# Reading an antibody interface with a DsrE family protein

The target was a DsrE family protein from Halobacteria, possibly a single domain of it: MNAVFHLSSGDVSDWRHALANVRNLLDDDTAETDDVVLLANGDAVHLFVEGSPLSRAVRSLDGDVRCLGCRNSLSGRDIPHSKLLSNVDTVPAGVGELTRLQHDGYAYLKVP

The starting binder was an antibody Fv: VH: EVTLKESGPALVKPTQTLTLTCTFSGFSHKRKYLNVGWIRQPPGKALEWLANINFFDIIYYNPSLKNRLTISKDTSKNQVVLTMTNMDPVDTATYYCARIMSDAYRVWGQGTMVTVSS VL: DIQMTQSPSSLSASVGDRVTITCLASEDLRRNVAWYQQKPGKAPKLLIYANQTYSSGVPSRFSGSGSGTDYTLTISSLQPEDFATYYCQQYKGGPLTFGGGTKVEIK

All structures and outcomes here were predicted by a model, and none was measured in an experiment. Binder residues carry H: or L: for the heavy or light chain, and target residues have no prefix. Numbering is sequential along each chain.

The site spanned target strands bearing Arg66, Asp89, Thr90 and Val91, along with nearby loops and helices. In the starting design, CDR-H1 lay near Asp27 and Asp64, CDR-H3 reached Asp62, Arg66 and Asp89, and CDR-L2 ran along the stretch from Leu85 to Pro92. A script chose the swaps, and each design was compared with the baseline, meaning the best design up to that point.

## Design 1

Together, H:K32W, H:M101W and L:T53W ranked far lower than the starting baseline. H:Lys32 had hydrogen-bonded to the Leu26 backbone, H:Met101 had rested against Arg66, and L:Thr53 against Val91. With the tryptophans, the binder could not be placed reliably. Their bulk may have crowded the interface, but no single swap could be blamed.

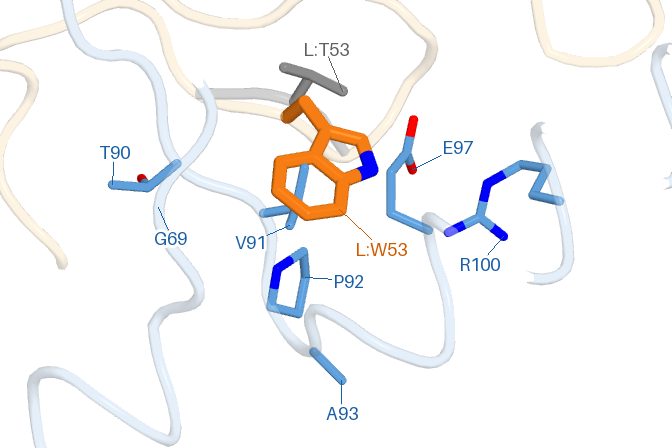
L:T53W overlaid on the earlier pose near Val91, Pro92 and Glu97, with the old side chain gray, the new one orange and target residues blue. Only one of the repeated predictions is pictured each time, with dashes for its possible hydrogen bonds; the text goes by what most predictions agree on, which may be fewer bonds.

## Design 2

H:R106Q was predicted to be severely damaging. In CDR-H3, H:Arg106 had formed a salt bridge with Asp89, and no dependable pose emerged without it. Glutamine can hydrogen-bond but is shorter and neutral, so the missing charge or reach probably mattered.

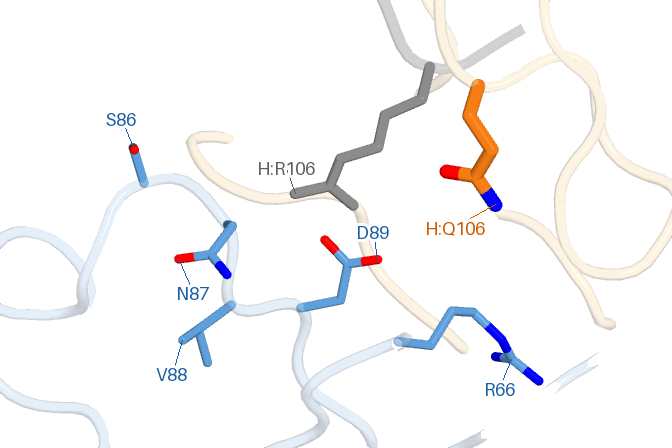
H:R106Q beside the target's Asp89, Arg66 and Asn87.

## Design 3

L:Y54L was far inferior by the score. In CDR-L2, L:Tyr54 had lain against Arg71 and Pro92 while its backbone hydrogen-bonded to that of Thr90. The leucine variant's placement was uncertain. Leucine has the same backbone groups, which suggested that the tyrosine side chain helped hold this segment in position.

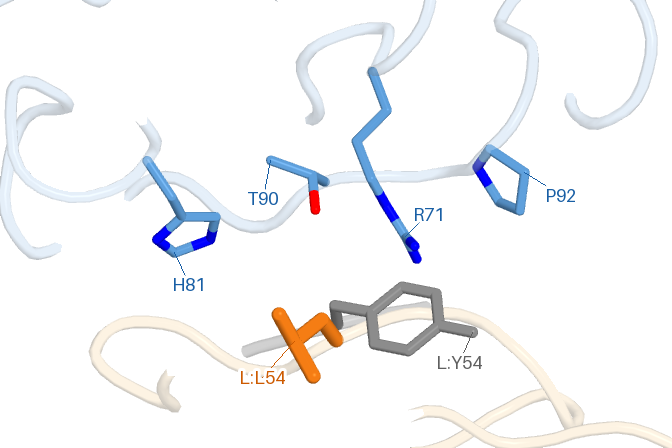
L:Y54L among Arg71, His81, Thr90 and Pro92.

## Design 4

H:K30R was predicted to be tolerated, ranking about level with the baseline. Arginine preserved this CDR-H1 position's salt bridge to Asp27, but also pressed against the similarly charged Arg23, and H:Tyr33 lost its contact with Asp64. Gains and costs may have cancelled, and the swap was not kept.

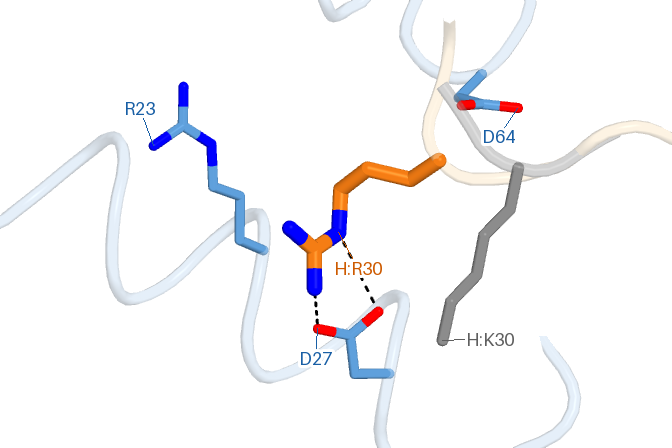
H:K30R with the target's Arg23, Asp27 and Asp64.

## Design 5

With H:F56N, the design ranked far higher and became the new baseline. H:Phe56 in CDR-H2 had only grazed Glu32 and Asp34, and asparagine made no lasting contact at all, so no new bond explained the gain. One possibility was that a small polar residue suited this acidic edge better than a poorly buried hydrophobic ring.

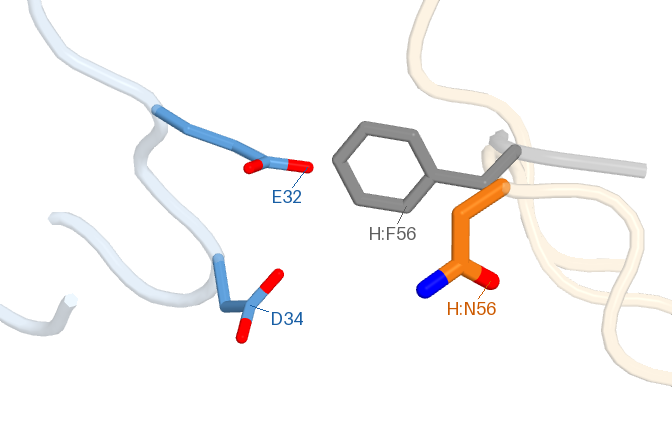
H:F56N near the target's Glu32 and Asp34.

## Design 6

Added to the baseline carrying H:Asn56, H:R106Y was inferior by the score. Tyrosine leaned on Asp89 and hydrogen-bonded to it, but the salt bridge was gone, as was the packing of L:Arg31 against Arg100. A neutral donor seemed to be only a partial substitute for a positive charge.

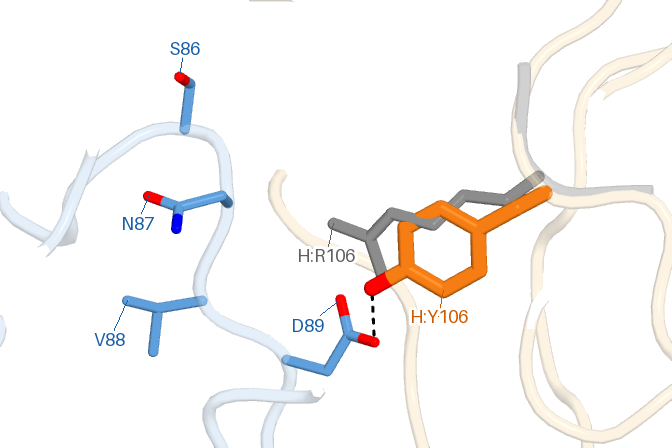
H:R106Y alongside Ser86, Asn87, Val88 and Asp89.

## Design 7

The framework swap L:Y49L was predicted to be highly damaging. L:Tyr49 had nestled against Arg66 and Asp89 and hydrogen-bonded to both. Leucine, shorter and without a hydroxyl, held neither. The pose shifted, and packing was lost between H:Ser102 and Arg66, L:Arg31 and Arg100, and L:Gln52 and Pro92. The tyrosine appeared to anchor the wider interface.

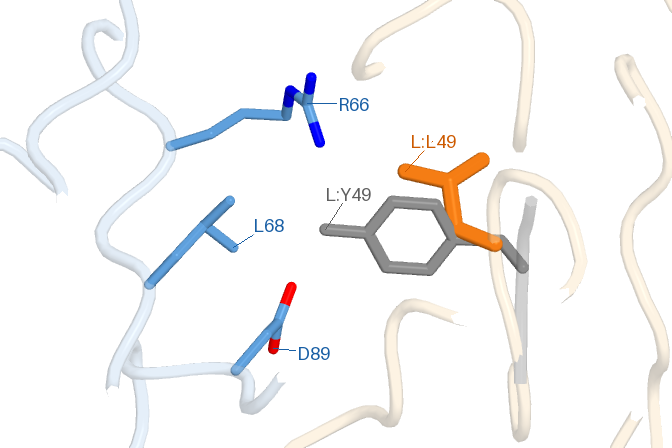
L:Y49L with Arg66, Leu68 and Asp89.

## Design 8

Combining H:F55V, H:R106I and L:N51A gave a design that ranked far lower, with no trustworthy pose. H:Phe55 had only brushed Thr33 and Asp34, and L:Asn51 had no regular partner on the target. Given designs 2 and 6, removing the H:Arg106 salt bridge to Asp89 was the likeliest cause, although this design did not isolate it.

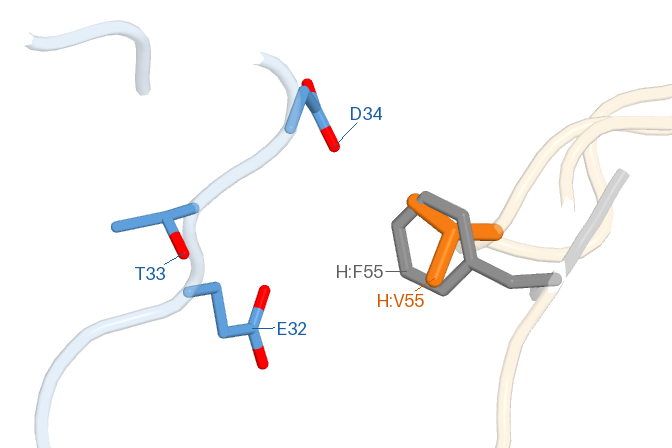
H:F55V near Glu32, Thr33 and Asp34.

## Design 9

The design with H:K30H, H:S102Q and L:S55N was far inferior by the score. In this baseline, H:Ser102 sat against Arg66, while H:Lys30 and L:Ser55 only skimmed Asp27 and Asp89, respectively. The variant settled into no clear position. Larger amides may have fitted poorly where the serines had been, but the effects could not be separated.

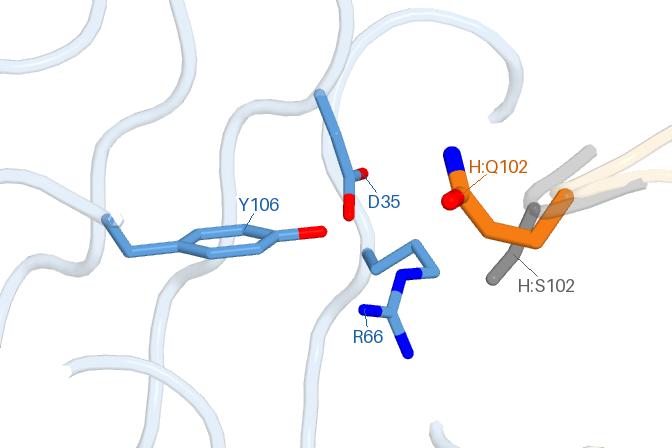
H:S102Q with the target's Asp35, Arg66 and Tyr106.

## Design 10

L:Y49H ranked lower than the baseline. Histidine just reached Arg66 and Asp89, without the hydrogen bonds that tyrosine had made to them. The penalty was milder than with leucine, so a polar ring may have filled part of the role while lacking tyrosine's length.

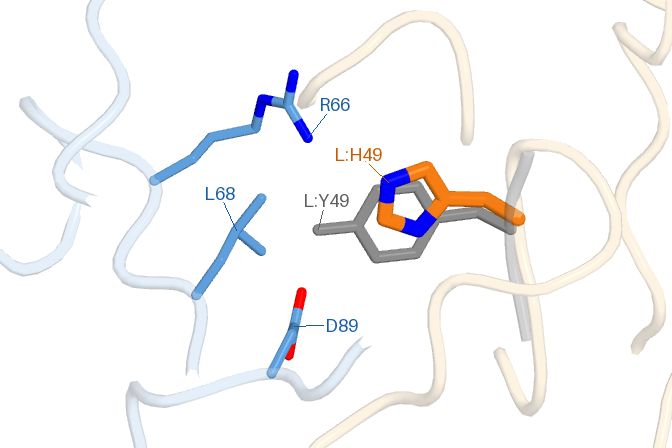
L:Y49H beside Arg66, Leu68 and Asp89.

## Design 11

H:M101Q, L:Q52D and L:Y54L were jointly predicted to be very damaging. H:Met101 had contacted Gly63 and Arg66, L:Gln52 had met Pro92, and L:Tyr54 had engaged Arg71, Thr90 and Pro92. The new pose was too uncertain to interpret. L:Y54L alone had done similar harm in design 3, so little could be learned about its companions.

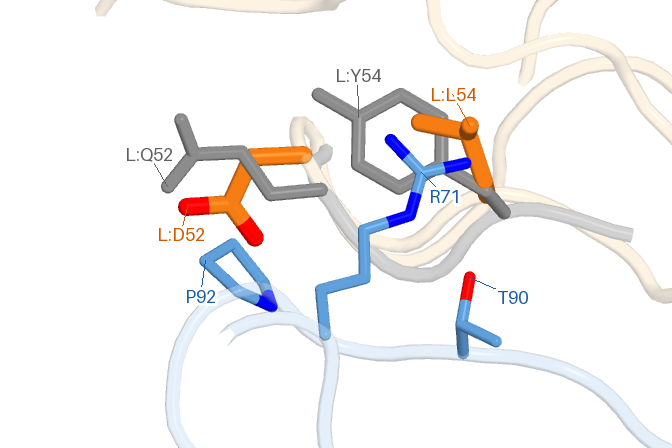
L:Y54L and L:Q52D overlaid on the earlier pose, with Arg71, Thr90 and Pro92.

## Design 12

On its own, L:T53M ranked far lower. Threonine had fitted against Val91, whereas methionine left the binder without a reliable placement. Although valine is a plausible partner for a hydrophobic residue, the long side chain may have needed too much room or sat poorly near the charged Glu97.

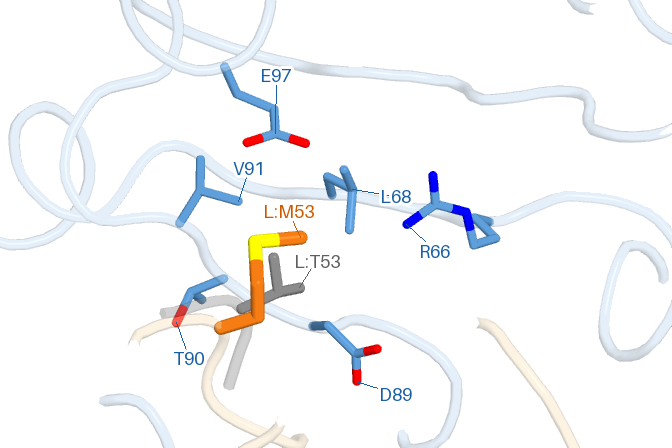
L:T53M near Val91, Leu68 and Glu97.

## Design 13

H:F55L, L:Q52T and L:T53N were together predicted to be advantageous, and all three entered the baseline. H:Leu55 settled against Asp34, which phenylalanine had only grazed. L:Thr52 kept the Pro92 contact and hydrogen-bonded through its backbone to Arg71. L:Asn53 stayed against Val91 and added a hydrogen bond to Glu97, a natural partner for an amide donor.

The pose also moved. H:Asn35 gained a hydrogen bond to Asp34, H:Lys30 closed in on Asp27 and L:Ser56 on Asn87, while L:Tyr54 left Pro92. The gain could be credited only to the combination.

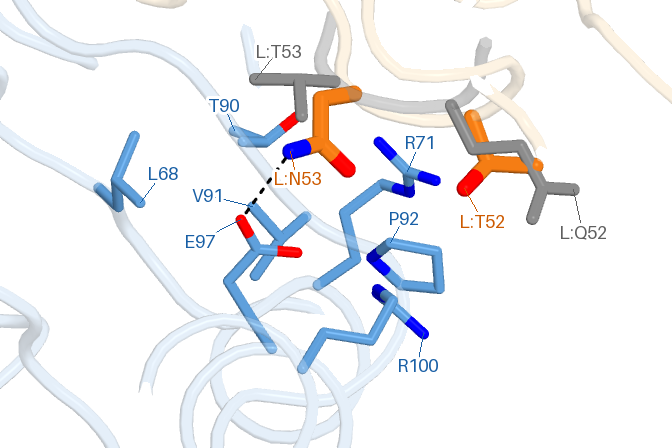
L:T53N and L:Q52T with Arg71, Val91, Pro92 and Glu97.

## Design 14

L:R30N, in CDR-L1, was far inferior to the new baseline by the score. Neither residue touched the target consistently. Elsewhere, H:Val2, H:Ser28 and H:His29 gained contacts with Gly63, Ser60 and Asp64, respectively, while H:Asn35 lost its bond to Asp34. Local contacts offered no explanation, though removing a positive charge may have reduced the predicted attraction to this acidic target.

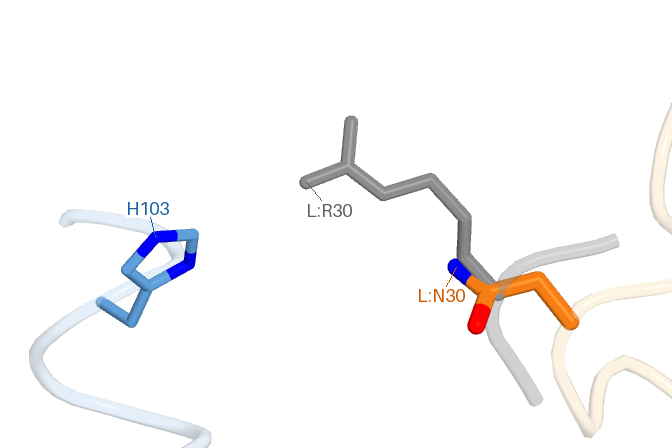
L:R30N with the target's His103.

## Design 15

With H:N54D, L:S55H and L:G93S, the design ranked far lower. The first and last positions made no persistent target contact before or after, and L:His55 skimmed Asp89 as serine had. H:His29 engaged Asp64 and H:Met101 met Arg66, but H:Arg31 lost its salt bridge to Asp64, H:Asn35 its bond to Asp34, and H:Ser102 its packing against Arg66. The harm looked indirect and could not be assigned to one swap.

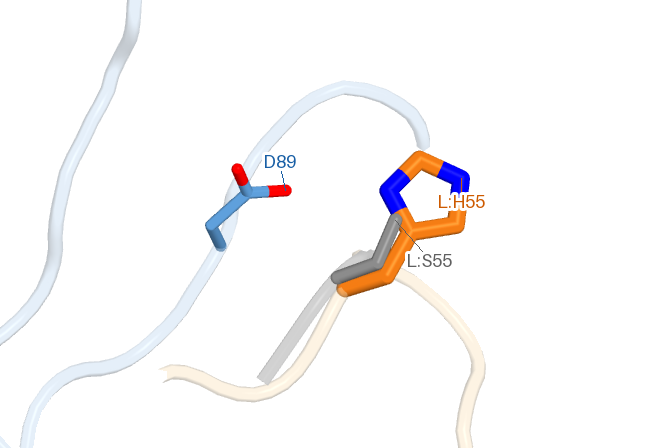
L:S55H next to Asp89.

## Design 16

H:L34I was predicted to be strongly damaging. Neither isomer held a contact with the target, yet the CDR-H1 neighbours H:Lys30, H:Arg31 and H:Asn35 lost their respective interactions with Asp27, Asp64 and Asp34, while H:Met101 gained packing against Arg66. Isoleucine branches closer to the backbone and may have reshaped the loop.

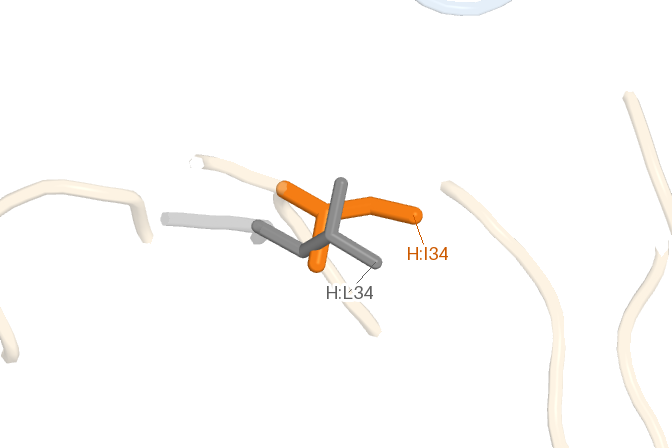
H:L34I, with no target residue near enough to be drawn.

## Design 17

Applied to the updated baseline, L:Y54L again ranked far lower. Tyrosine had retained its Arg71 contact and its backbone bond to Thr90, and leucine once more gave no credible pose. Since the Pro92 contact was already gone, packing against Arg71, which suits a flat aromatic ring, was probably the more important job of this side chain.

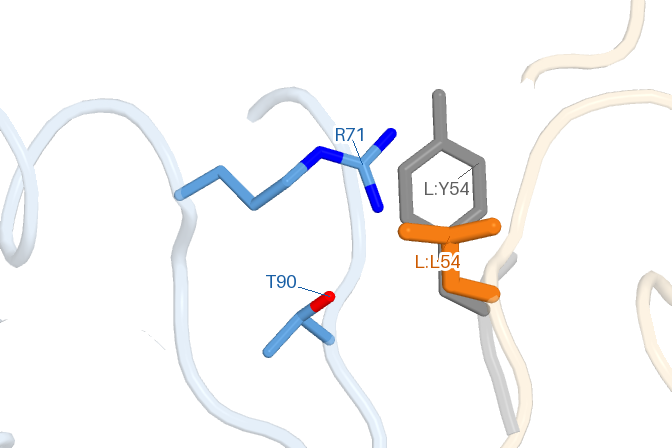
L:Y54L overlaid on the earlier pose beside Arg71 and Thr90.

## What this target wants

The best design overall was design 13, carrying H:F55L, H:F56N, L:Q52T and L:T53N. It ranked far higher than the start, and its interface was predicted with moderate confidence.

Its sequence was: VH: EVTLKESGPALVKPTQTLTLTCTFSGFSHKRKYLNVGWIRQPPGKALEWLANINLNDIIYYNPSLKNRLTISKDTSKNQVVLTMTNMDPVDTATYYCARIMSDAYRVWGQGTMVTVSS VL: DIQMTQSPSSLSASVGDRVTITCLASEDLRRNVAWYQQKPGKAPKLLIYANTNYSSGVPSRFSGSGSGTDYTLTISSLQPEDFATYYCQQYKGGPLTFGGGTKVEIK

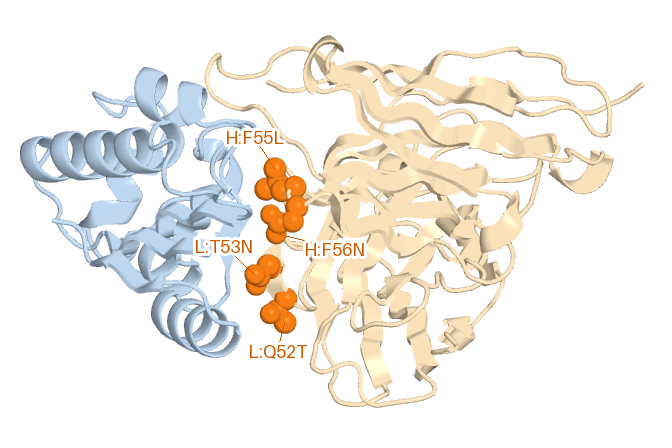
The final complex, with the target pale blue, the binder pale orange and side chains that differ from the start as orange spheres.

The predictions favored a binder anchored around Arg66, Asp89 and Arg71. That meant a positively charged H:Arg106 paired with Asp89, L:Tyr49 reaching Arg66 and Asp89 with its hydroxyl, and an aromatic L:Tyr54 against Arg71, its backbone bonded to Thr90. Every replacement tried at these positions ranked lower.

Around that core, the favored residue at H:56 was a small polar asparagine, the only swap to bring a gain by itself. A compact polar L:Asn53 by Val91 and Glu97, L:Thr52 by Pro92 and H:Leu55 by Asp34 were favored as a set. In the best design, H:Lys30, H:Arg31 and H:Asn35 also offered basic or polar side chains to Asp27, Asp64 and Asp34.

The predictions argued against long or bulky hydrophobic residues at L:53, a neutral residue at H:106, and leucine in place of either anchoring tyrosine. They also favored keeping H:Leu34 and L:Arg30, where swaps were costly even though neither residue had a steady hold on the target.